Interviewer: The target is the exodeoxyribonuclease 7 small subunit from Eubacteriales, possibly a single domain of it: MAAKMTYEQAMARLEEIVTKLDDGSLPLDESIKLFEESTKLASFCNTSLEKAKLKITELSEKQET

The starting antibody Fv, numbered sequentially along each chain, is: VH: QVQLQQSGAELARPGASVKLSCKASGYTEALTTTNWVKQRTGQGLEWIGEIVPYFDLTYYNEKFKGKATLTADKSSSTAYMQLSSLTSEDSAVYFCTRVNLIPTGGSRTEWYWGQGTLVTVSA VL: QAVVTQESALTTSPGETVTLTCRSSTGAVTRRRYVNWVQEKPDHLFTGLIGGTSNLIPGVPARFSGSLIGDKAALTITGAQTEDEAIYFCALLHGSPLVFGGGTKLTVL

Folding the sequences together gives this model.
Amino acid sequence: MAAKMTYEQAMARLEEIVTKLDDGSLPLDESIKLFEESTKLASFCNTSLEKAKLKITELSEKQET
Amino acid sequence: QVQLQQSGAELARPGASVKLSCKASGYTEALTTTNWVKQRTGQGLEWIGEIVPYFDLTYYNEKFKGKATLTADKSSSTAYMQLSSLTSEDSAVYFCTRVNLIPTGGSRTEWYWGQGTLVTVSA
Amino acid sequence: QAVVTQESALTTSPGETVTLTCRSSTGAVTRRRYVNWVQEKPDHLFTGLIGGTSNLIPGVPARFSGSLIGDKAALTITGAQTEDEAIYFCALLHGSPLVFGGGTKLTVL
């Protein structure tokens, strides 16, 4: 049973990562990993938003019929 | 209700390695990270590292780089920590903990701890 | 290298209100530090109490509350009970590592 990530969880982790990076006390290699994670989270969020836009479009098309 | 079940106590000799486990049950949130914490008798808590299984990423406290190795098996919701080249300084109770911190909004924050695994290193 | 400081010990009585504090060496404790409070009872029994400064973790009694007071984070127990006798740790987010305070031993007599 693979767990599913939610948009809200991804946004919360992004906010945490921003705080860690903004703090400025990290070794460079740890900062690079946080940036990598943030990029993956942002991609997930973008994909989630695109799916939501598609669903809204489908609902609008049903109402026009 | 979340439960973190850690593996049993370890007795090891100097120079050996041990692998501790931490299995989650009761929920399966994909982004839940697993943190590992060390507690020596009469001392405070030390953060060892964090693993993010969803992205296969690990973060370490500089003090524990080379000592601890974090892995996970997503299919079983189990996180692992291997401690290598054991010395008496590694004798401690080790905890796994899962934290979901929501810095904004009304969502509930979750912070669950395992029962701890005692590691004893004796000559 | 941040240092998180807590009172080493506090004593209270059943029914009284007690406040534990958590201070950071790097400056005022703000919500961006995601202050968390955890209770340790005998035999290494850890229970999370507060996350994100003030968010009560499900199942934790309502007498526990978290806040920011001045430059510090605070855990307040309103109407302490004998079962609240424990060690209380705060944890702050400082860069990559969670930084723990040394713990406050609360005695309820």

Designer: All structures and binding effects here are computed estimates that experiments would have to confirm.

Interviewer: What does heavy-chain L31F, in CDR-H1, do?

Designer: Predicted affinity rises, and this variant becomes the parent sequence. Phenylalanine rests against target M5, Q9 and R13, just as leucine does, so its broader ring may simply fill that patch more fully. Nearby, heavy-chain L101 picks up target R13, while heavy-chain A30 lets go of target M5.

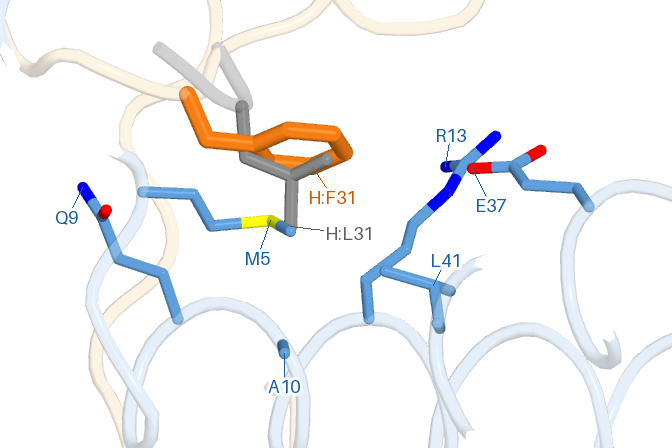
Heavy-chain L31F near target M5, Q9 and R13, with the old side chain in gray, the new one in orange and the target's residues in blue. Throughout, dashed lines are the polar contacts of just the one model drawn; some don't hold up in repeat predictions, and the text doesn't count them.

Interviewer: How about heavy-chain E29K in CDR-H1 with P103M in CDR-H3?

Designer: The pair scores level with the parent sequence and is not kept. The glutamate's hydrogen bond to target Q9 gives way to a faint touch from lysine. Proline lies against target E8, whereas methionine finds no lasting partner. Neither original contact seems essential, though the substitutions could offset each other.

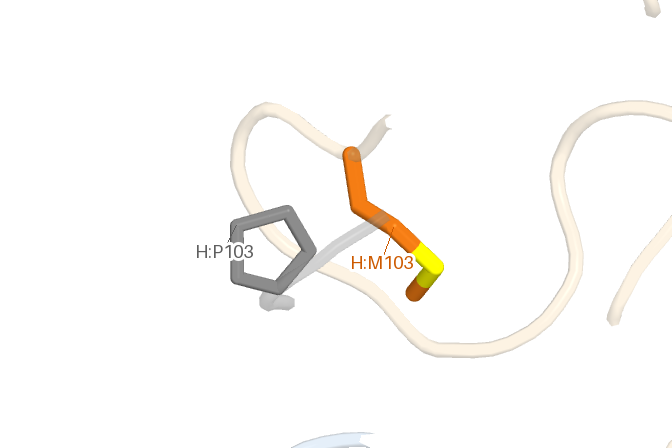
Heavy-chain P103M, with the old binder laid onto the new pose and no target residue near enough to draw.

Interviewer: And heavy-chain A30G in CDR-H1, together with L101Y in CDR-H3?

Designer: That is a predicted gain, and both carry forward. Leucine 101 only leans on target A12 and R13. Tyrosine spreads across target Q9, A12, R13 and E16, hydrogen-bonding to R13 and E16 and, through a backbone bond, to Q9. Light-chain Y34 also comes to lie against target E16. Glycine 30 loosens alanine's contact with target A3 and K4. A ring with a polar tip suits this partly charged helix face, so tyrosine is the likelier contributor, but neither substitution is tested alone.

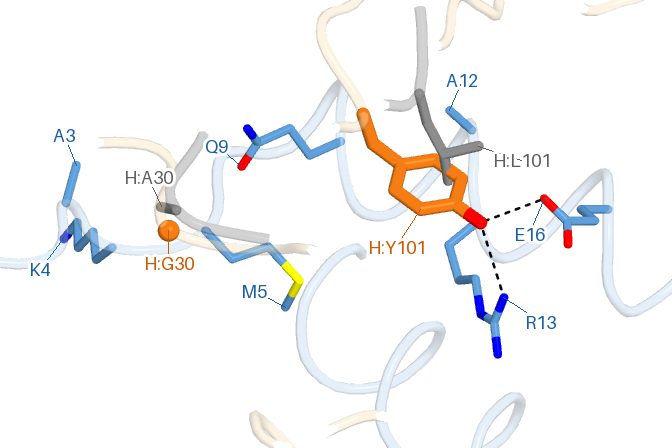
Heavy-chain L101Y and A30G, with target A3, K4, M5, Q9, A12, R13 and E16.

Interviewer: What happens with light-chain Y34H in CDR-L1 and S96N in CDR-L3?

Designer: This variant scores above the parent sequence in the predictions and replaces it. Serine 96 just grazes target L26, while asparagine settles against it and hydrogen-bonds to target E30, plausibly thanks to its longer reach. Histidine 34 gives up tyrosine's packing with target E16 and T19 and only brushes E15 and E16. The new hydrogen bond may outweigh that, but I cannot separate the two effects.

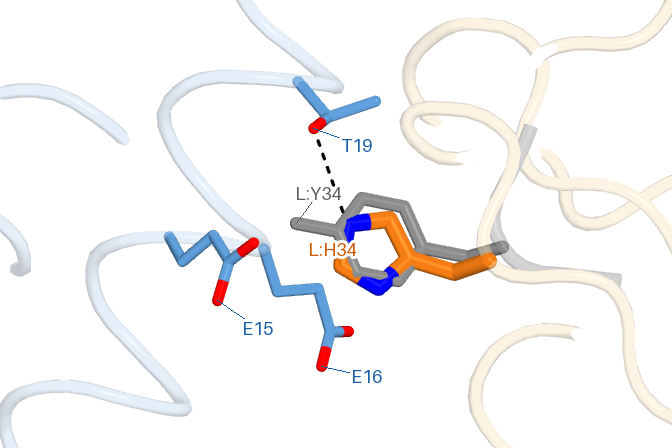
Light-chain Y34H beside target E15, E16 and T19.

Interviewer: Suppose CDR-L1 takes light-chain R32L and H34L.

Designer: Predicted affinity falls, so the parent sequence stays. Arginine 32 lies along target T19 and forms a salt bridge with target D22, but leucine manages only a backbone hydrogen bond to T19. Leucine 34 loses even histidine's faint contacts. Light-chain L93 also comes away from target K20, and light-chain G95 loses its backbone hydrogen bond to target D23. Nonpolar side chains seem a poor match for this acidic stretch.

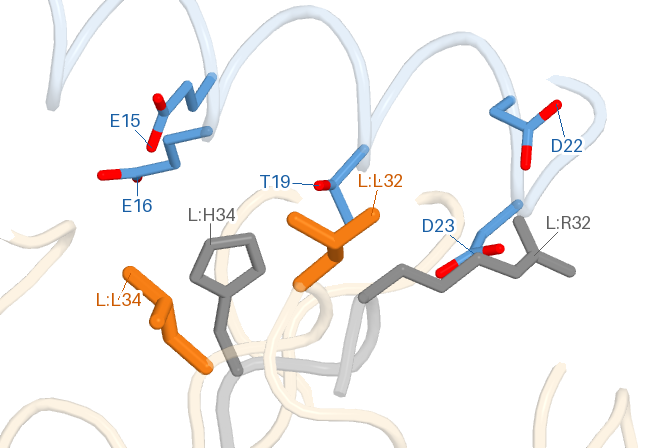
Light-chain R32L and H34L facing target E15, E16, T19, D22 and D23.

Interviewer: What about heavy-chain P103D and S107R, both in CDR-H3?

Designer: They bring a predicted loss and are dropped. Serine 107 touches target A12 and hydrogen-bonds to E15. Arginine looks attractive there, lying across target M11, A12 and E15 and forming a salt bridge with E15. But where proline 103 skims target T6, E8 and Q9, aspartate presses a negative charge against E8. That repulsion may cost more than the salt bridge returns.

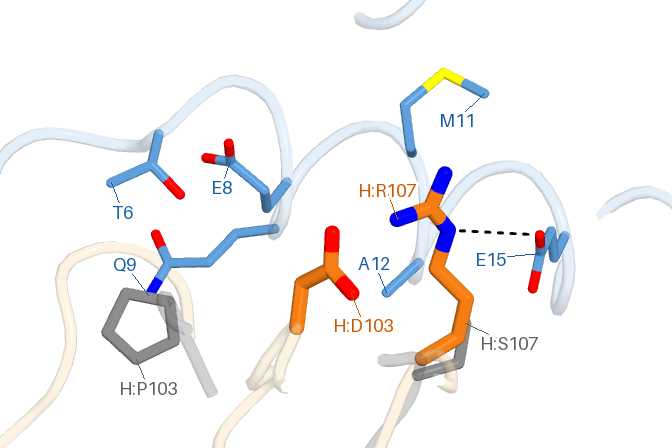
Heavy-chain S107R and P103D, with target T6, E8, Q9, M11, A12 and E15.

Interviewer: Does heavy-chain L57I, in CDR-H2, make a difference?

Designer: Predicted affinity holds steady, and leucine stays. Both side chains rest against target E37, and isoleucine also reaches target K33. They share the same size and nonpolar character, so the position of the branch apparently matters little.

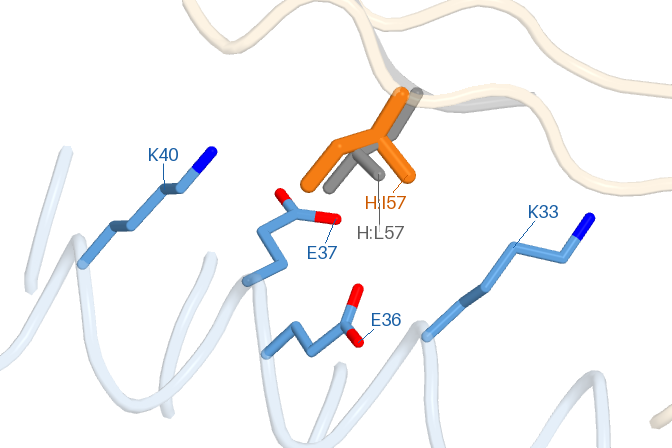
Heavy-chain L57I near target K33, E36, E37 and K40.

Interviewer: How does heavy-chain E29S in CDR-H1 fare with G106P and T109R in CDR-H3?

Designer: Predicted affinity rises, and all three enter the parent sequence. Threonine 109 has no stable contact, whereas arginine forms a salt bridge with target E16. Glutamate 29 by now only grazes target A3 and Q9, and serine restores a hydrogen bond to Q9. Position 106 stays off the target either way, though proline might stiffen the loop. Light-chain H34 gains a hydrogen bond to target E15, while heavy-chain F31 loses a backbone one to target Q9. Better charge matching is a plausible reason, but no substitution can take the credit alone.

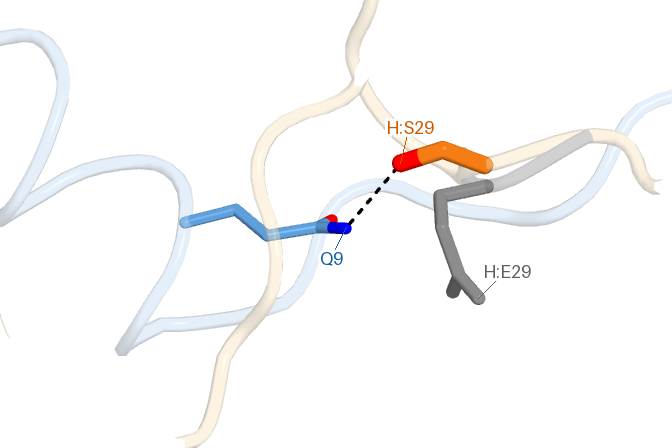
Heavy-chain E29S beside target Q9.

Interviewer: And heavy-chain T58A in CDR-H2 with I102S in CDR-H3?

Designer: There is no real predicted change, so neither is kept. Position 58 hydrogen-bonds to target K33 through its backbone, which alanine does as readily as threonine. Isoleucine 102 has no regular partner, and serine merely brushes target Q9, so little is at stake.

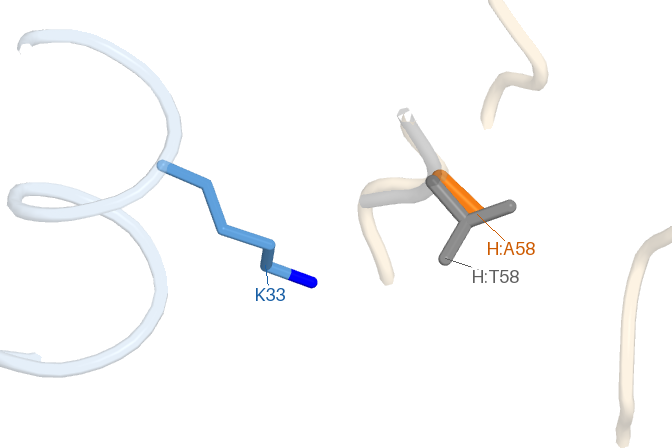
Heavy-chain T58A next to target K33.

Interviewer: What does light-chain G95E do in CDR-L3?

Designer: It scores below the parent sequence in the predictions, and glycine stays. Glycine's backbone hydrogen bond to target D23 disappears, and glutamate puts a negative charge beside that aspartate. The effects spread: heavy-chain Y60 loses a backbone hydrogen bond to target E30, heavy-chain K65 stops packing there, and heavy-chain Y101 stops packing against target E16. New contacts, including a salt bridge from heavy-chain R108 to target E15, do not compensate. Repulsion is a likely cause, perhaps along with the added bulk.

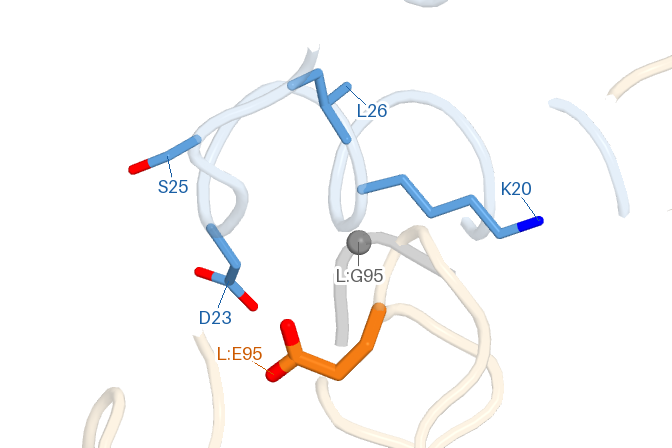
Light-chain G95E among target K20, D23, S25 and L26.

Interviewer: What about heavy-chain Y59H, in CDR-H2?

Designer: The result is a predicted loss, so tyrosine remains. Histidine preserves the packing with target K33 and L34 and the hydrogen bond to target E37, but not the one to the backbone of K33. Its shorter side chain presumably cannot reach both partners. Further off, light-chain R32 loses a hydrogen bond to target T19, while heavy-chain R109 gains one to the backbone of target A12.

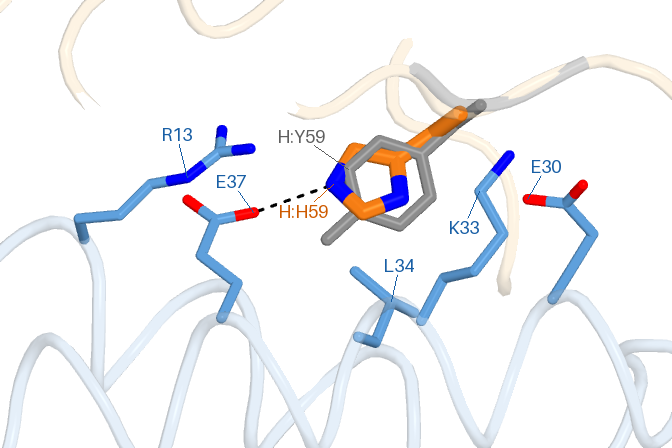
Heavy-chain Y59H, with target R13, E30, K33, L34 and E37.

Interviewer: What if heavy-chain T58A is paired with S107R?

Designer: The variant scores about even with the parent sequence, which stands. Alanine again preserves the backbone hydrogen bond to target K33. In this background neither serine nor arginine at 107 holds on to the target, so the earlier salt bridge with target E15 evidently depends on context. This also fits the idea that P103D drives the earlier loss, though the parent sequence has changed since.

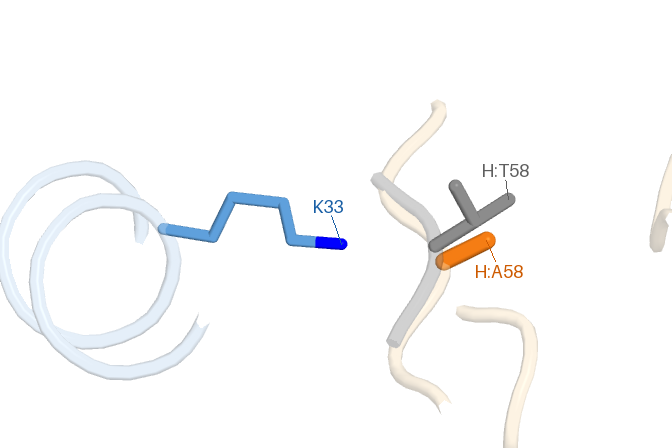
Heavy-chain T58A alongside target K33.

Interviewer: How about heavy-chain F31L with light-chain R33N, in CDR-L1?

Designer: Predicted affinity is essentially unchanged, and neither carries forward. Leucine covers target M5, Q9 and R13, as phenylalanine does. Asparagine gives up arginine's salt bridge with target D23, and light-chain H34 loses its hydrogen bond to target E15. However, light-chain H94 now hydrogen-bonds to target D23, and heavy-chain F55 reaches target M5. Those contacts may compensate, or phenylalanine's earlier advantage may matter less in this background.

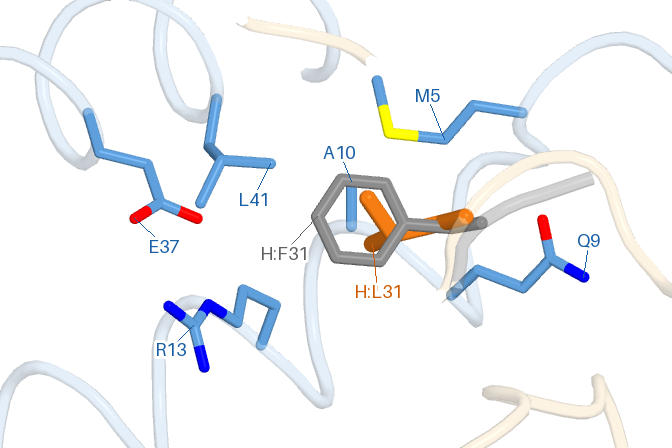
Heavy-chain F31L near target M5, Q9, R13, E37 and L41.

Interviewer: What comes of heavy-chain F55L and L57D in CDR-H2, plus light-chain N96Y in CDR-L3?

Designer: Predicted affinity falls sharply, and the variant is discarded. The complex cannot be modelled reliably, so there are no new contacts to interpret. In the parent sequence, heavy-chain F55 lies across target E37, K40 and L41, heavy-chain L57 rests against E37, and light-chain N96 now just skims target L26. An aspartate beside E37 could be repelled, a smaller side chain at 55 could leave a gap, and tyrosine could crowd L26. These remain guesses.

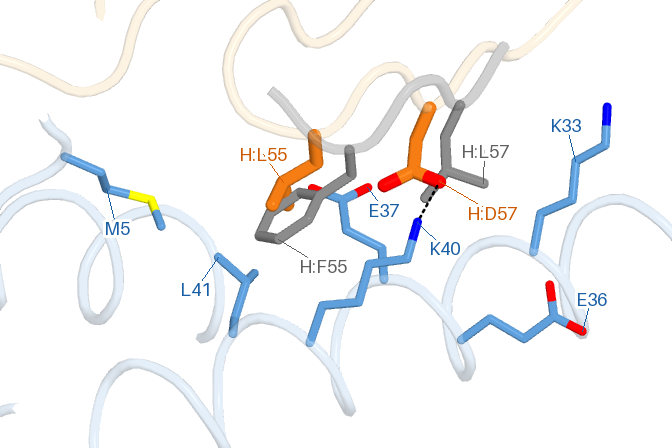
Heavy-chain F55L and L57D, with target M5, K33, E36, E37, K40 and L41.

Interviewer: And heavy-chain F31D with light-chain R33K?

Designer: That is a large predicted loss, so the parent sequence stays. Lysine keeps the salt bridge with target D23, which points suspicion at position 31. Aspartate abandons target M5, Q9 and R13 and only grazes A3 and K4. Heavy-chain Y101 loses its backbone hydrogen bond to target Q9, and heavy-chain Y60 and K65 loosen from target E30, despite some new aromatic contacts elsewhere. Since leucine and phenylalanine both fit at 31, the site probably needs nonpolar bulk, even with an arginine nearby on the target.

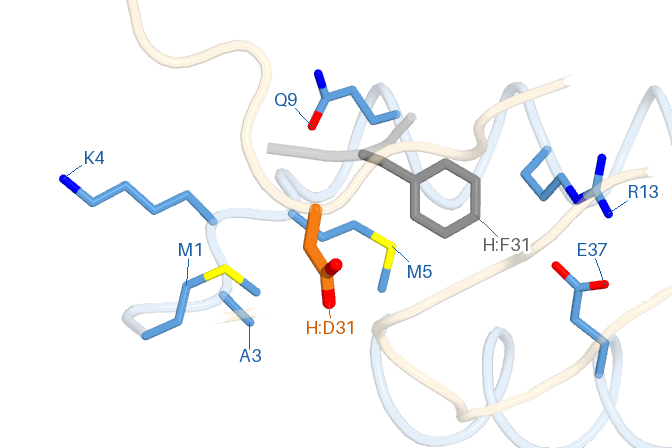
Heavy-chain F31D, with target residues including A3, K4, M5, Q9 and R13.

Interviewer: Which design comes out best overall?

Designer: The one with heavy-chain E29S, A30G, L31F, L101Y, G106P and T109R, plus light-chain Y34H and S96N. It scores far above the start in the predictions, and its modelled interface is moderately confident.

Its sequence is: VH: QVQLQQSGAELARPGASVKLSCKASGYTSGFTTTNWVKQRTGQGLEWIGEIVPYFDLTYYNEKFKGKATLTADKSSSTAYMQLSSLTSEDSAVYFCTRVNYIPTGPSRREWYWGQGTLVTVSA VL: QAVVTQESALTTSPGETVTLTCRSSTGAVTRRRHVNWVQEKPDHLFTGLIGGTSNLIPGVPARFSGSLIGDKAALTITGAQTEDEAIYFCALLHGNPLVFGGGTKLTVL

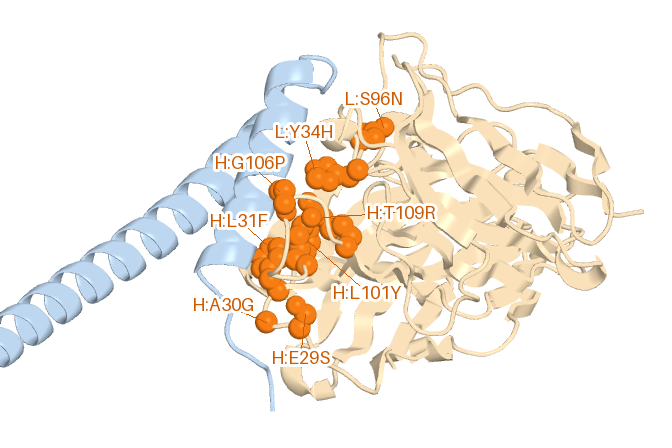
The whole final complex, with the target in pale blue, the binder in pale orange and the side chains that differ from the start as orange spheres.

Interviewer: So what does this target want from a binder?

Designer: The predictions favor nonpolar bulk at heavy-chain 31, against target M5, Q9 and R13, and tyrosine over histidine at heavy-chain 59, against target K33, L34 and E37. The best design also spans target Q9 to E16 with heavy-chain Y101 and covers target E37 with heavy-chain F55 and L57, where isoleucine does equally well at 57.

Around those contacts, they favor complementary charges. Heavy-chain R109 meets target E16, and light-chain R32 meets target D22. Heavy-chain E50 pairs with target R13 and K20, and heavy-chain K65 with target D29 and E30, though neither position is varied. Light-chain 95 does better as glycine than as glutamate, while heavy-chain 58 and light-chain 33 appear more forgiving.

Above all, the predictions argue against new acidic side chains near target E8, D23 or E37, or in the patch by target M5. Only the D23 case is tested alone, but every variant that adds an acid has lower predicted affinity.